A minibinder for the brassinosteroid receptor kinase BRL3

Target, from the rosid LRR receptor kinase BRL3: MDLSDNNLCGEVPEGVTNLSRLGTLNLSINHLTGKIPDNIGSLQGLETLDLSRNHLSGVIPPGMASLTSLNHLNLSYNNLSGRIPTGNQLQTLDDPSIYENNPALCGPPTTAKCPGDDQRPKTRSGDNVEDENENGMALK

Starting binder: PDIVVKNGKGSQQFSNGTEFSFVLGEKELILYDDDDDVDEDDEDVKDFLLQLEFIAELANVEFIRR

Computed backbone of the complex, before any changes:
Amino acid sequence: MDLSDNNLCGEVPEGVTNLSRLGTLNLSINHLTGKIPDNIGSLQGLETLDLSRNHLSGVIPPGMASLTSLNHLNLSYNNLSGRIPTGNQLQTLDDPSIYENNPALCGPPTTAKCPGDDQRPKTRSGDNVEDENENGMALK
Amino acid sequence: PDIVVKNGKGSQQFSNGTEFSFVLGEKELILYDDDDDVDEDDEDVKDFLLQLEFIAELANVEFIRR
């Protein structure tokens, strides 16, 4: 389904997930608002998702990581917020341009740090691996 | 088959020879049936009609079949 550049307004209906045979969803270059439907991950046959250049807001649904057939993604030029989901399939779609011009998005593949990321490379430091060995290694 | 809409217009031709055309306007989505022998039990035709109903909902317009 390619509805790009059709001057569409309003929100993406939750009923999009009823289109179980859908391979392509391109709604780019419109005036769409509201959230990406939380259940979008149920579209297991979806190969292309392009929601770029709209006024979409809210978080990127974690369920998008379930789109195992997805090979093209573009969410750029919206008002999406929060941490970009890190799923196995979304890791293969690691081009930061996918998320470009969403000022409130954070986390890889973007360079923007999420709140707490300075603490997130929790090096597994210290609590379990610091020097507890010293006595144990000496006894070996 | 996935629907393409350009300048508010689209069409779809199916392997069974059925062809639809439609126009997405500001107030309505009008489906022009090529009509006489439409097999609405065909899975590809059913999927196409579901996509049109979604498009009408997305655009907040009335779906009219002619």

In the starting model, the binder's N-terminal loop ran alongside target Asp2 to Asn6, held by backbone hydrogen bonds, while binder Asp2 hydrogen-bonded to target Thr24. The binder's helix lay across a hydrophobic patch formed by target Met1, Leu3, Leu8, Pro13, Val16, Leu19 and Leu27, with its acidic end beside target Arg21. All structures and binding effects here were computed, and none was measured experimentally. Each step mutated the baseline, meaning the best design up to that point.

Step 1. V5D with I55M was predicted to disfavor binding strongly. Binder Val5 had packed against target Leu3 and Asn6, and binder Ile55 against target Met1 and Leu3. The variant could not be placed reliably on the target. A carboxylate beside a leucine was plausibly costly, but the two mutations could not be separated.

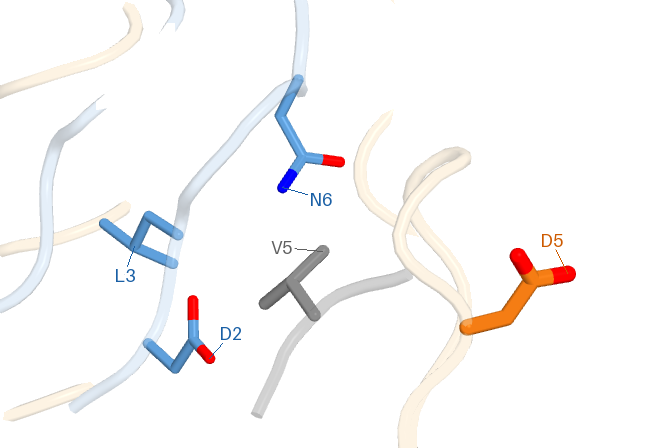
V5D near target Asp2, Leu3 and Asn6, with the variant laid onto the earlier pose, the old side chain gray, the new one orange and target residues blue. Throughout, dashed lines are the polar contacts of just the one model drawn; the text goes by what most predictions agree on, which may be fewer bonds.

Step 2. I3W was a large affinity-reducing change in the prediction. Binder Ile3 had made a main-chain hydrogen bond with target Asp2, and with tryptophan no dependable binding mode emerged. The bulky indole may have kept the two backbones from pairing.

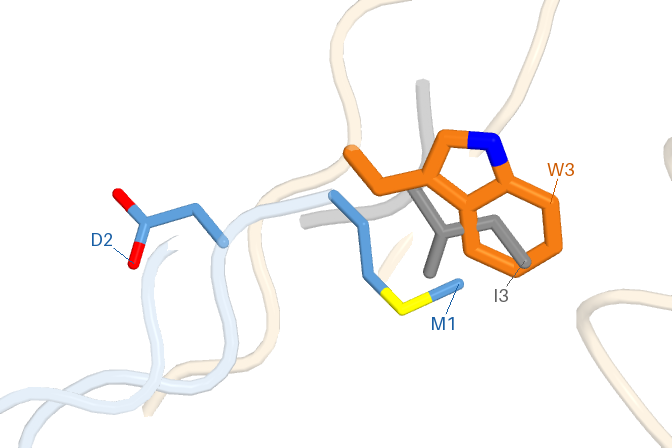
I3W with target Met1 and Asp2.

Step 3. E43P did essentially nothing to predicted binding. Binder Glu43 had hydrogen-bonded to target Arg21 through its backbone, and proline kept that bond, which probably explained why the side chain could be replaced.

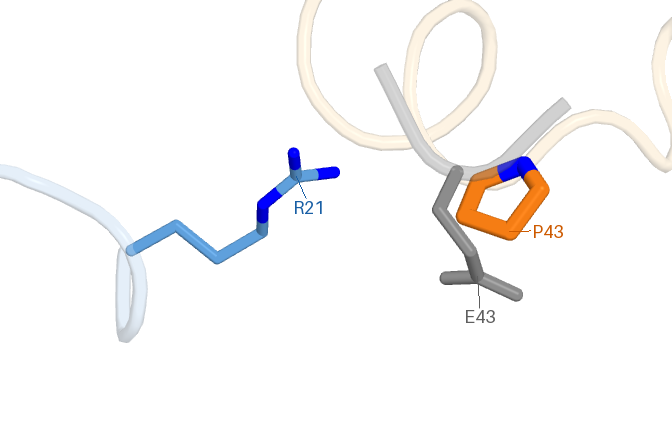
E43P beside target Arg21.

Step 4. The computed consequence of F54A for complex formation was a loss. Binder Phe54 had nestled among target Met1, Pro13, Val16 and Leu19, which alanine only grazed. A methyl group presumably left this hydrophobic surface poorly covered.

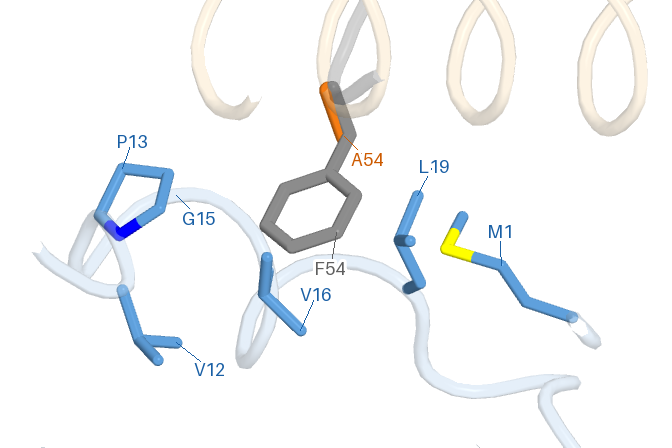
F54A facing target Met1, Val12, Pro13, Gly15, Val16 and Leu19.

Step 5. Against the baseline, E57Y was predicted to be weaker. Tyrosine rested on target Pro13, as binder Glu57 had. Binder Asp2 picked up target Met1, while binder Leu58 exchanged target Pro13 for Leu32. Aromatic rings often stack well on proline, but this one may have disturbed the neighboring packing.

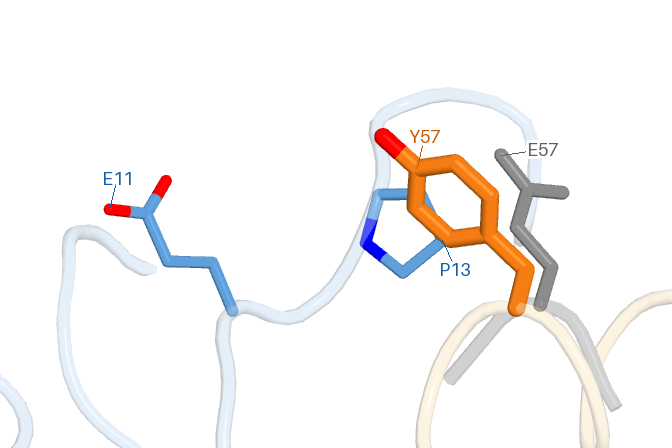
E57Y near target Glu11 and Pro13.

Step 6. Carrying E57W, the binder was expected to bind worse than the baseline. Tryptophan kept the contact with target Pro13 and also reached Gly15, so the contacts did not explain the decline. Together with tyrosine, it suggested that this position disliked large aromatics.

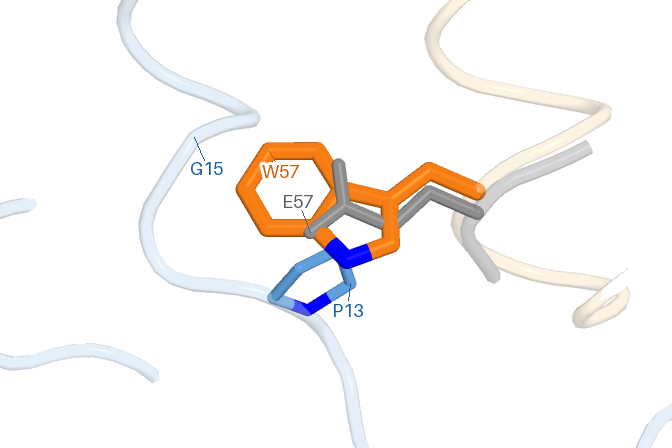
E57W near target Pro13 and Gly15.

Step 7. I55M with E57Y heavily disfavored binding in the model. No trustworthy pose remained to show the contacts of binder Ile55 with target Met1 and Leu3, or of binder Glu57 with target Pro13. E57Y alone had done less harm, which implicated methionine, by itself or in combination. Its flexible chain may have fitted less well than branched isoleucine.

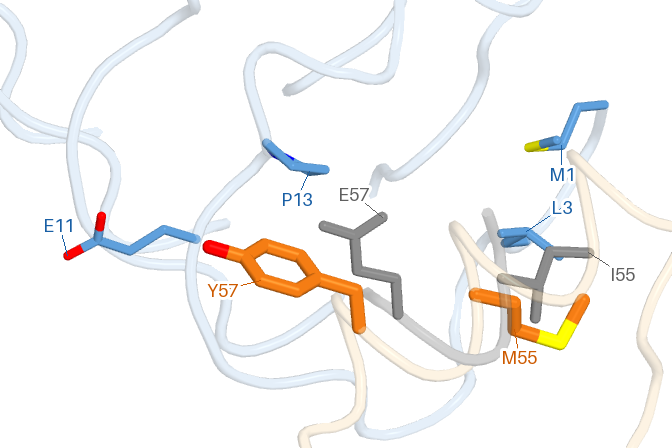
I55M and E57Y with target Met1, Leu3, Glu11 and Pro13.

Step 8. L50E was predicted to be an affinity-neutral change. Binder Leu50 had only brushed target Leu19, and glutamate brushed target Asn18 and Leu19. The position seemed peripheral enough to accept a charge.

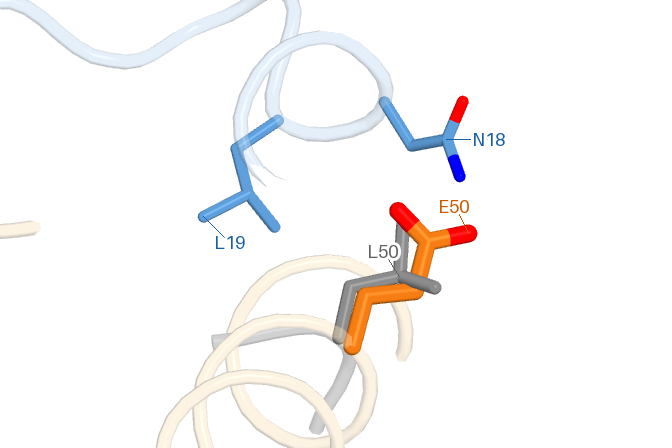
L50E near target Asn18 and Leu19.

Step 9. I3F with Q51W sharply reduced predicted binding. Binder Ile3 had paired with the backbone of target Asp2, and binder Gln51 had lain against target Met1 and Leu19. The variant found no convincing placement. Either ring could have crowded the interface, although the result echoed that of tryptophan at position 3.

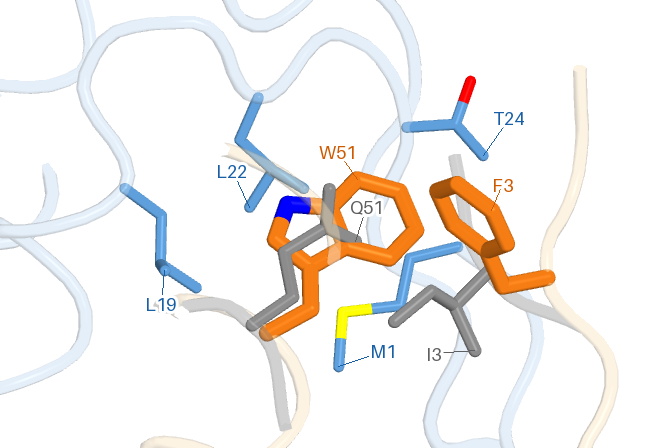
Q51W and I3F with target Met1, Leu19, Leu22 and Thr24.

Step 10. For V5K with E43F, the computed consequence was a loss. Lysine hydrogen-bonded to the backbone of target Ser4, but gave up binder Val5's backbone bonds to target Asp2 and Asn6 and its packing on target Leu3 and Asn6. Binder Val4 also left target Asp2, while binder Lys6 gained a backbone bond to target Asn6. Binder Phe43 leaned on target Arg21 in place of the old hydrogen bond. The rearranged loop looked the likelier cause, though neither mutation was tested alone.

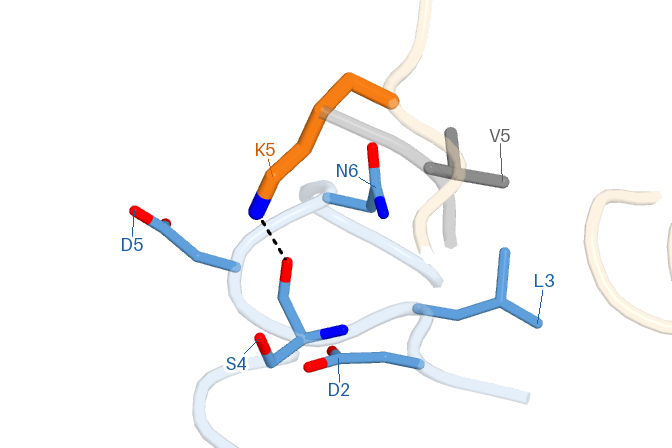
V5K alongside target Asp2, Leu3, Ser4, Asp5 and Asn6.

Step 11. D44W and the baseline were predicted to be about equivalent. Binder Asp44 had formed a salt bridge with target Arg21, which tryptophan scarcely reached. Binder Glu43, however, traded its backbone bond for a salt bridge to that arginine, apparently compensating.

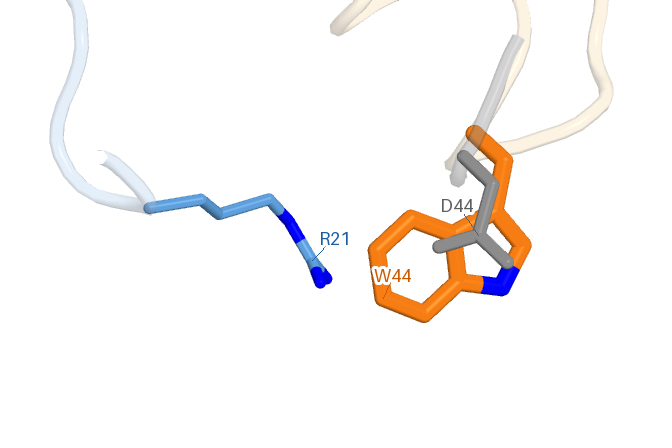
D44W beside target Arg21.

Step 12. With F54M, the binder was expected to bind less well than the baseline. Methionine kept target Pro13 and Val16 and added Gly15, but let go of Met1 and Leu19. Binder Leu58 also lost target Leu8. As with alanine, the likely shortcoming was a failure to span the patch as the phenyl ring had.

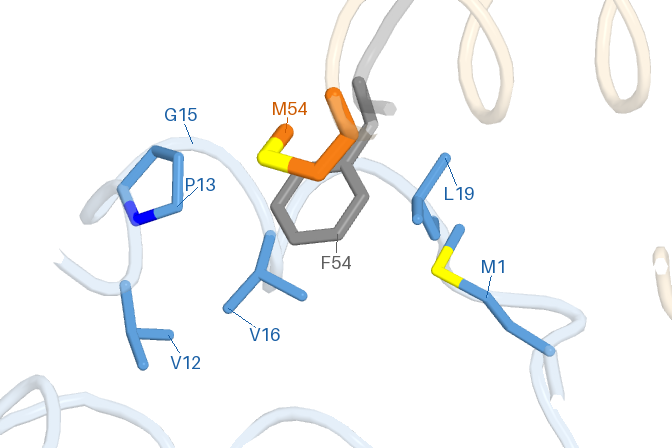
F54M facing target Met1, Val12, Pro13, Gly15, Val16 and Leu19.

Step 13. V5I had a neutral influence on predicted binding. Isoleucine reproduced binder Val5's backbone bonds to target Asp2 and Asn6 and its packing against target Leu3 and Asn6. Either beta-branched hydrophobic residue seemed to suit this stretch.

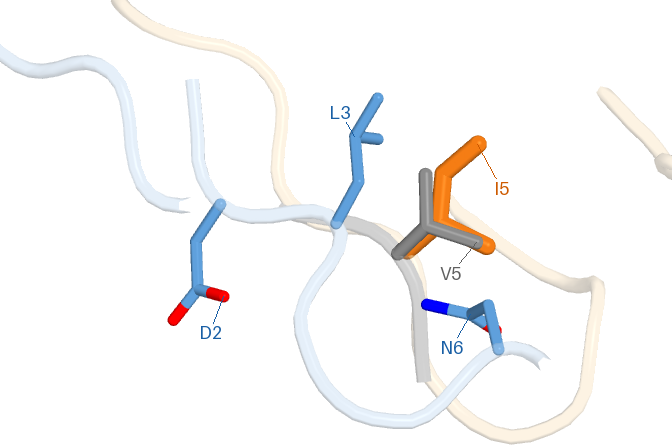
V5I with target Asp2, Leu3 and Asn6.

Step 14. D34E was an affinity-enhancing change in the prediction, and it became the baseline. Neither aspartate nor glutamate at this binder loop position made lasting contact with the target, so the contacts offered no explanation.

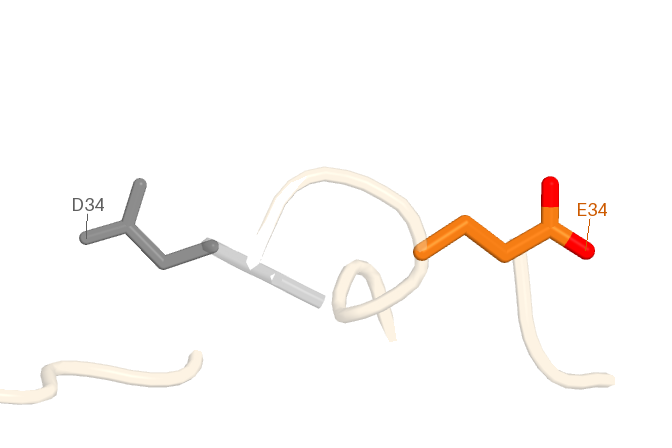
D34E with the old binder laid onto the new pose and no target residue close enough to draw.

Step 15. E43K with D44S reduced predicted binding. Binder Glu43's backbone bond and binder Asp44's salt bridge to target Arg21 both disappeared, and the replacements hardly met the arginine. Each acid had been dispensable singly. Here, plausibly, neither remained to cover for the other, and lysine brought a like charge near the arginine.

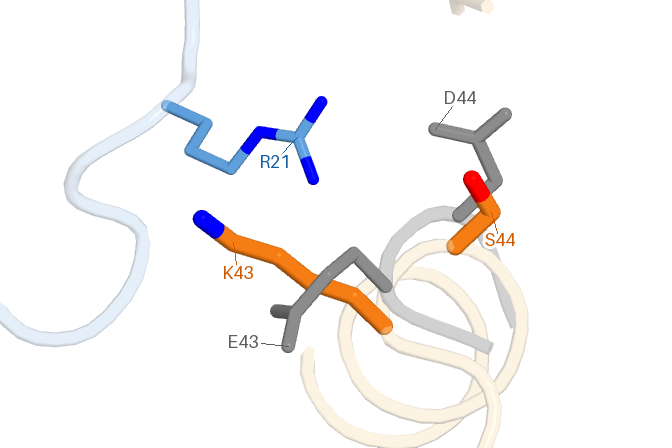
E43K and D44S beside target Arg21.

Step 16. The modelled consequence of L58F was a loss. Phenylalanine retained binder Leu58's contacts with target Leu8, Pro13 and Leu27 and extended to Leu3, Val12 and Leu32. Binder Asp2 also bonded to the backbone of target Met1, and binder Phe54 reached target Gly15. The broader contact did not account for the result, although the ring may have been too large to sit comfortably.

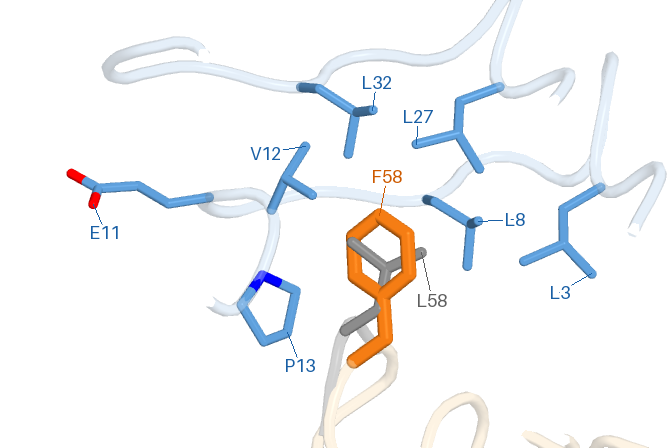
L58F among target Leu3, Leu8, Glu11, Val12, Pro13, Leu27 and Leu32.

Step 17. Against the baseline, D2N with V5I was predicted to be far stronger, and both mutations were carried forward. In the baseline model, binder Asp2 had by then only skimmed target Met1, Gly23 and Thr24, whereas asparagine hydrogen-bonded to the backbone of target Met1. Binder Ile5 kept valine's contacts, and binder Phe54 gained target Gly15. V5I alone had been neutral on the earlier baseline, which pointed to D2N or to the combination. Unlike a carboxylate, the amide could donate a hydrogen bond, and it removed a charge from a very acidic binder.

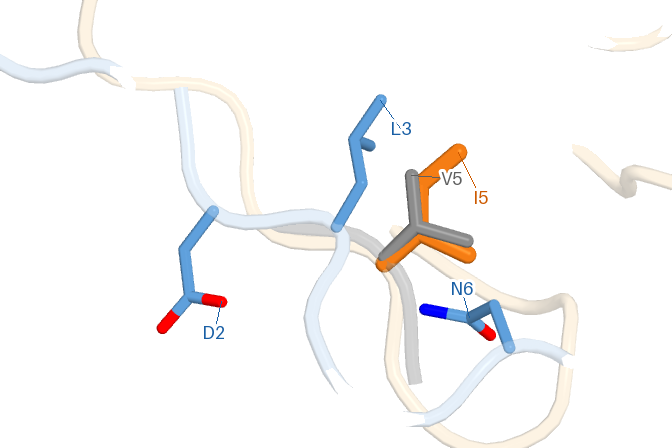
V5I with target Asp2, Leu3 and Asn6.

Step 18. Carrying P1M, the binder was expected to bind much like the baseline, and the mutation was not kept. Neither proline nor methionine at the binder's N-terminus engaged the target steadily.

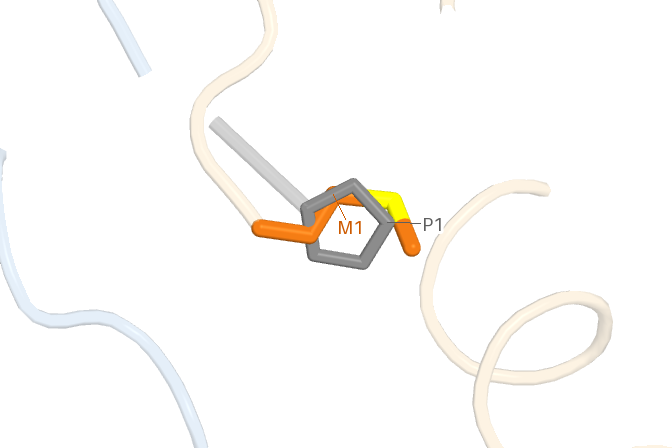
P1M, with no target residue close enough to draw.

Step 19. G25E with D33E had a neutral influence on computed binding, leaving the baseline unchanged. Both positions lay in binder loops and made no persistent target contact before or after mutation.

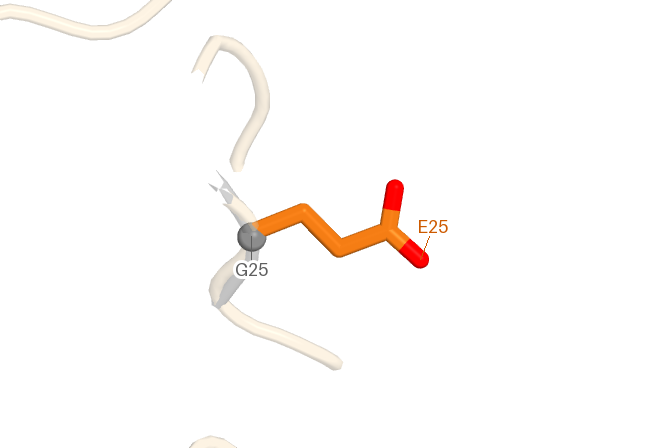
G25E, with no target residue near enough to show.

The best design came from step 17 and carried D2N, V5I and D34E. It was predicted to bind far better than the starting binder, with a confidently modelled interface.

Final binder: PNIVIKNGKGSQQFSNGTEFSFVLGEKELILYDEDDDVDEDDEDVKDFLLQLEFIAELANVEFIRR

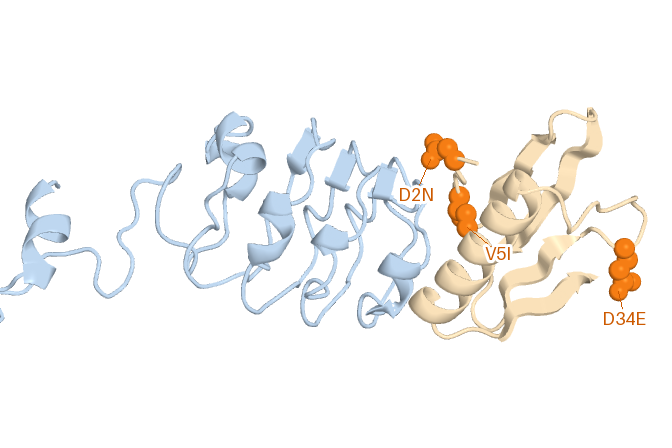
The final complex, with the target pale blue, the binder pale orange and side chains that differ from the start as orange spheres.

For this target, the predictions favored a binder loop paired with the backbone around target Asp2 and continuing to Asn6. That meant asparagine at binder position 2, isoleucine at 3, and valine or isoleucine at 5, supported by binder Val4 and Gly8. Variants with an aromatic at 3 or a charge at 5 all fared worse, though most carried a second mutation.

On the helix, the predictions favored a close fit to the hydrophobic patch over added bulk: phenylalanine at binder position 54 across target Met1, Pro13, Val16 and Leu19, and leucine at 58 against target Leu8, Pro13 and Leu27. Binder Gln51, Ile55 and Glu57 completed that face. The models argued against alanine or methionine at 54, aromatics at 57 and phenylalanine at 58, and less directly against methionine at 55.

Near target Arg21, they favored keeping an acid at binder position 43 or 44, although only binder Asp47 held steady contact with the arginine in the final model. Binder positions 1, 25, 33 and 50 tolerated the changes tried, and glutamate was preferred at 34 for reasons the interface did not reveal.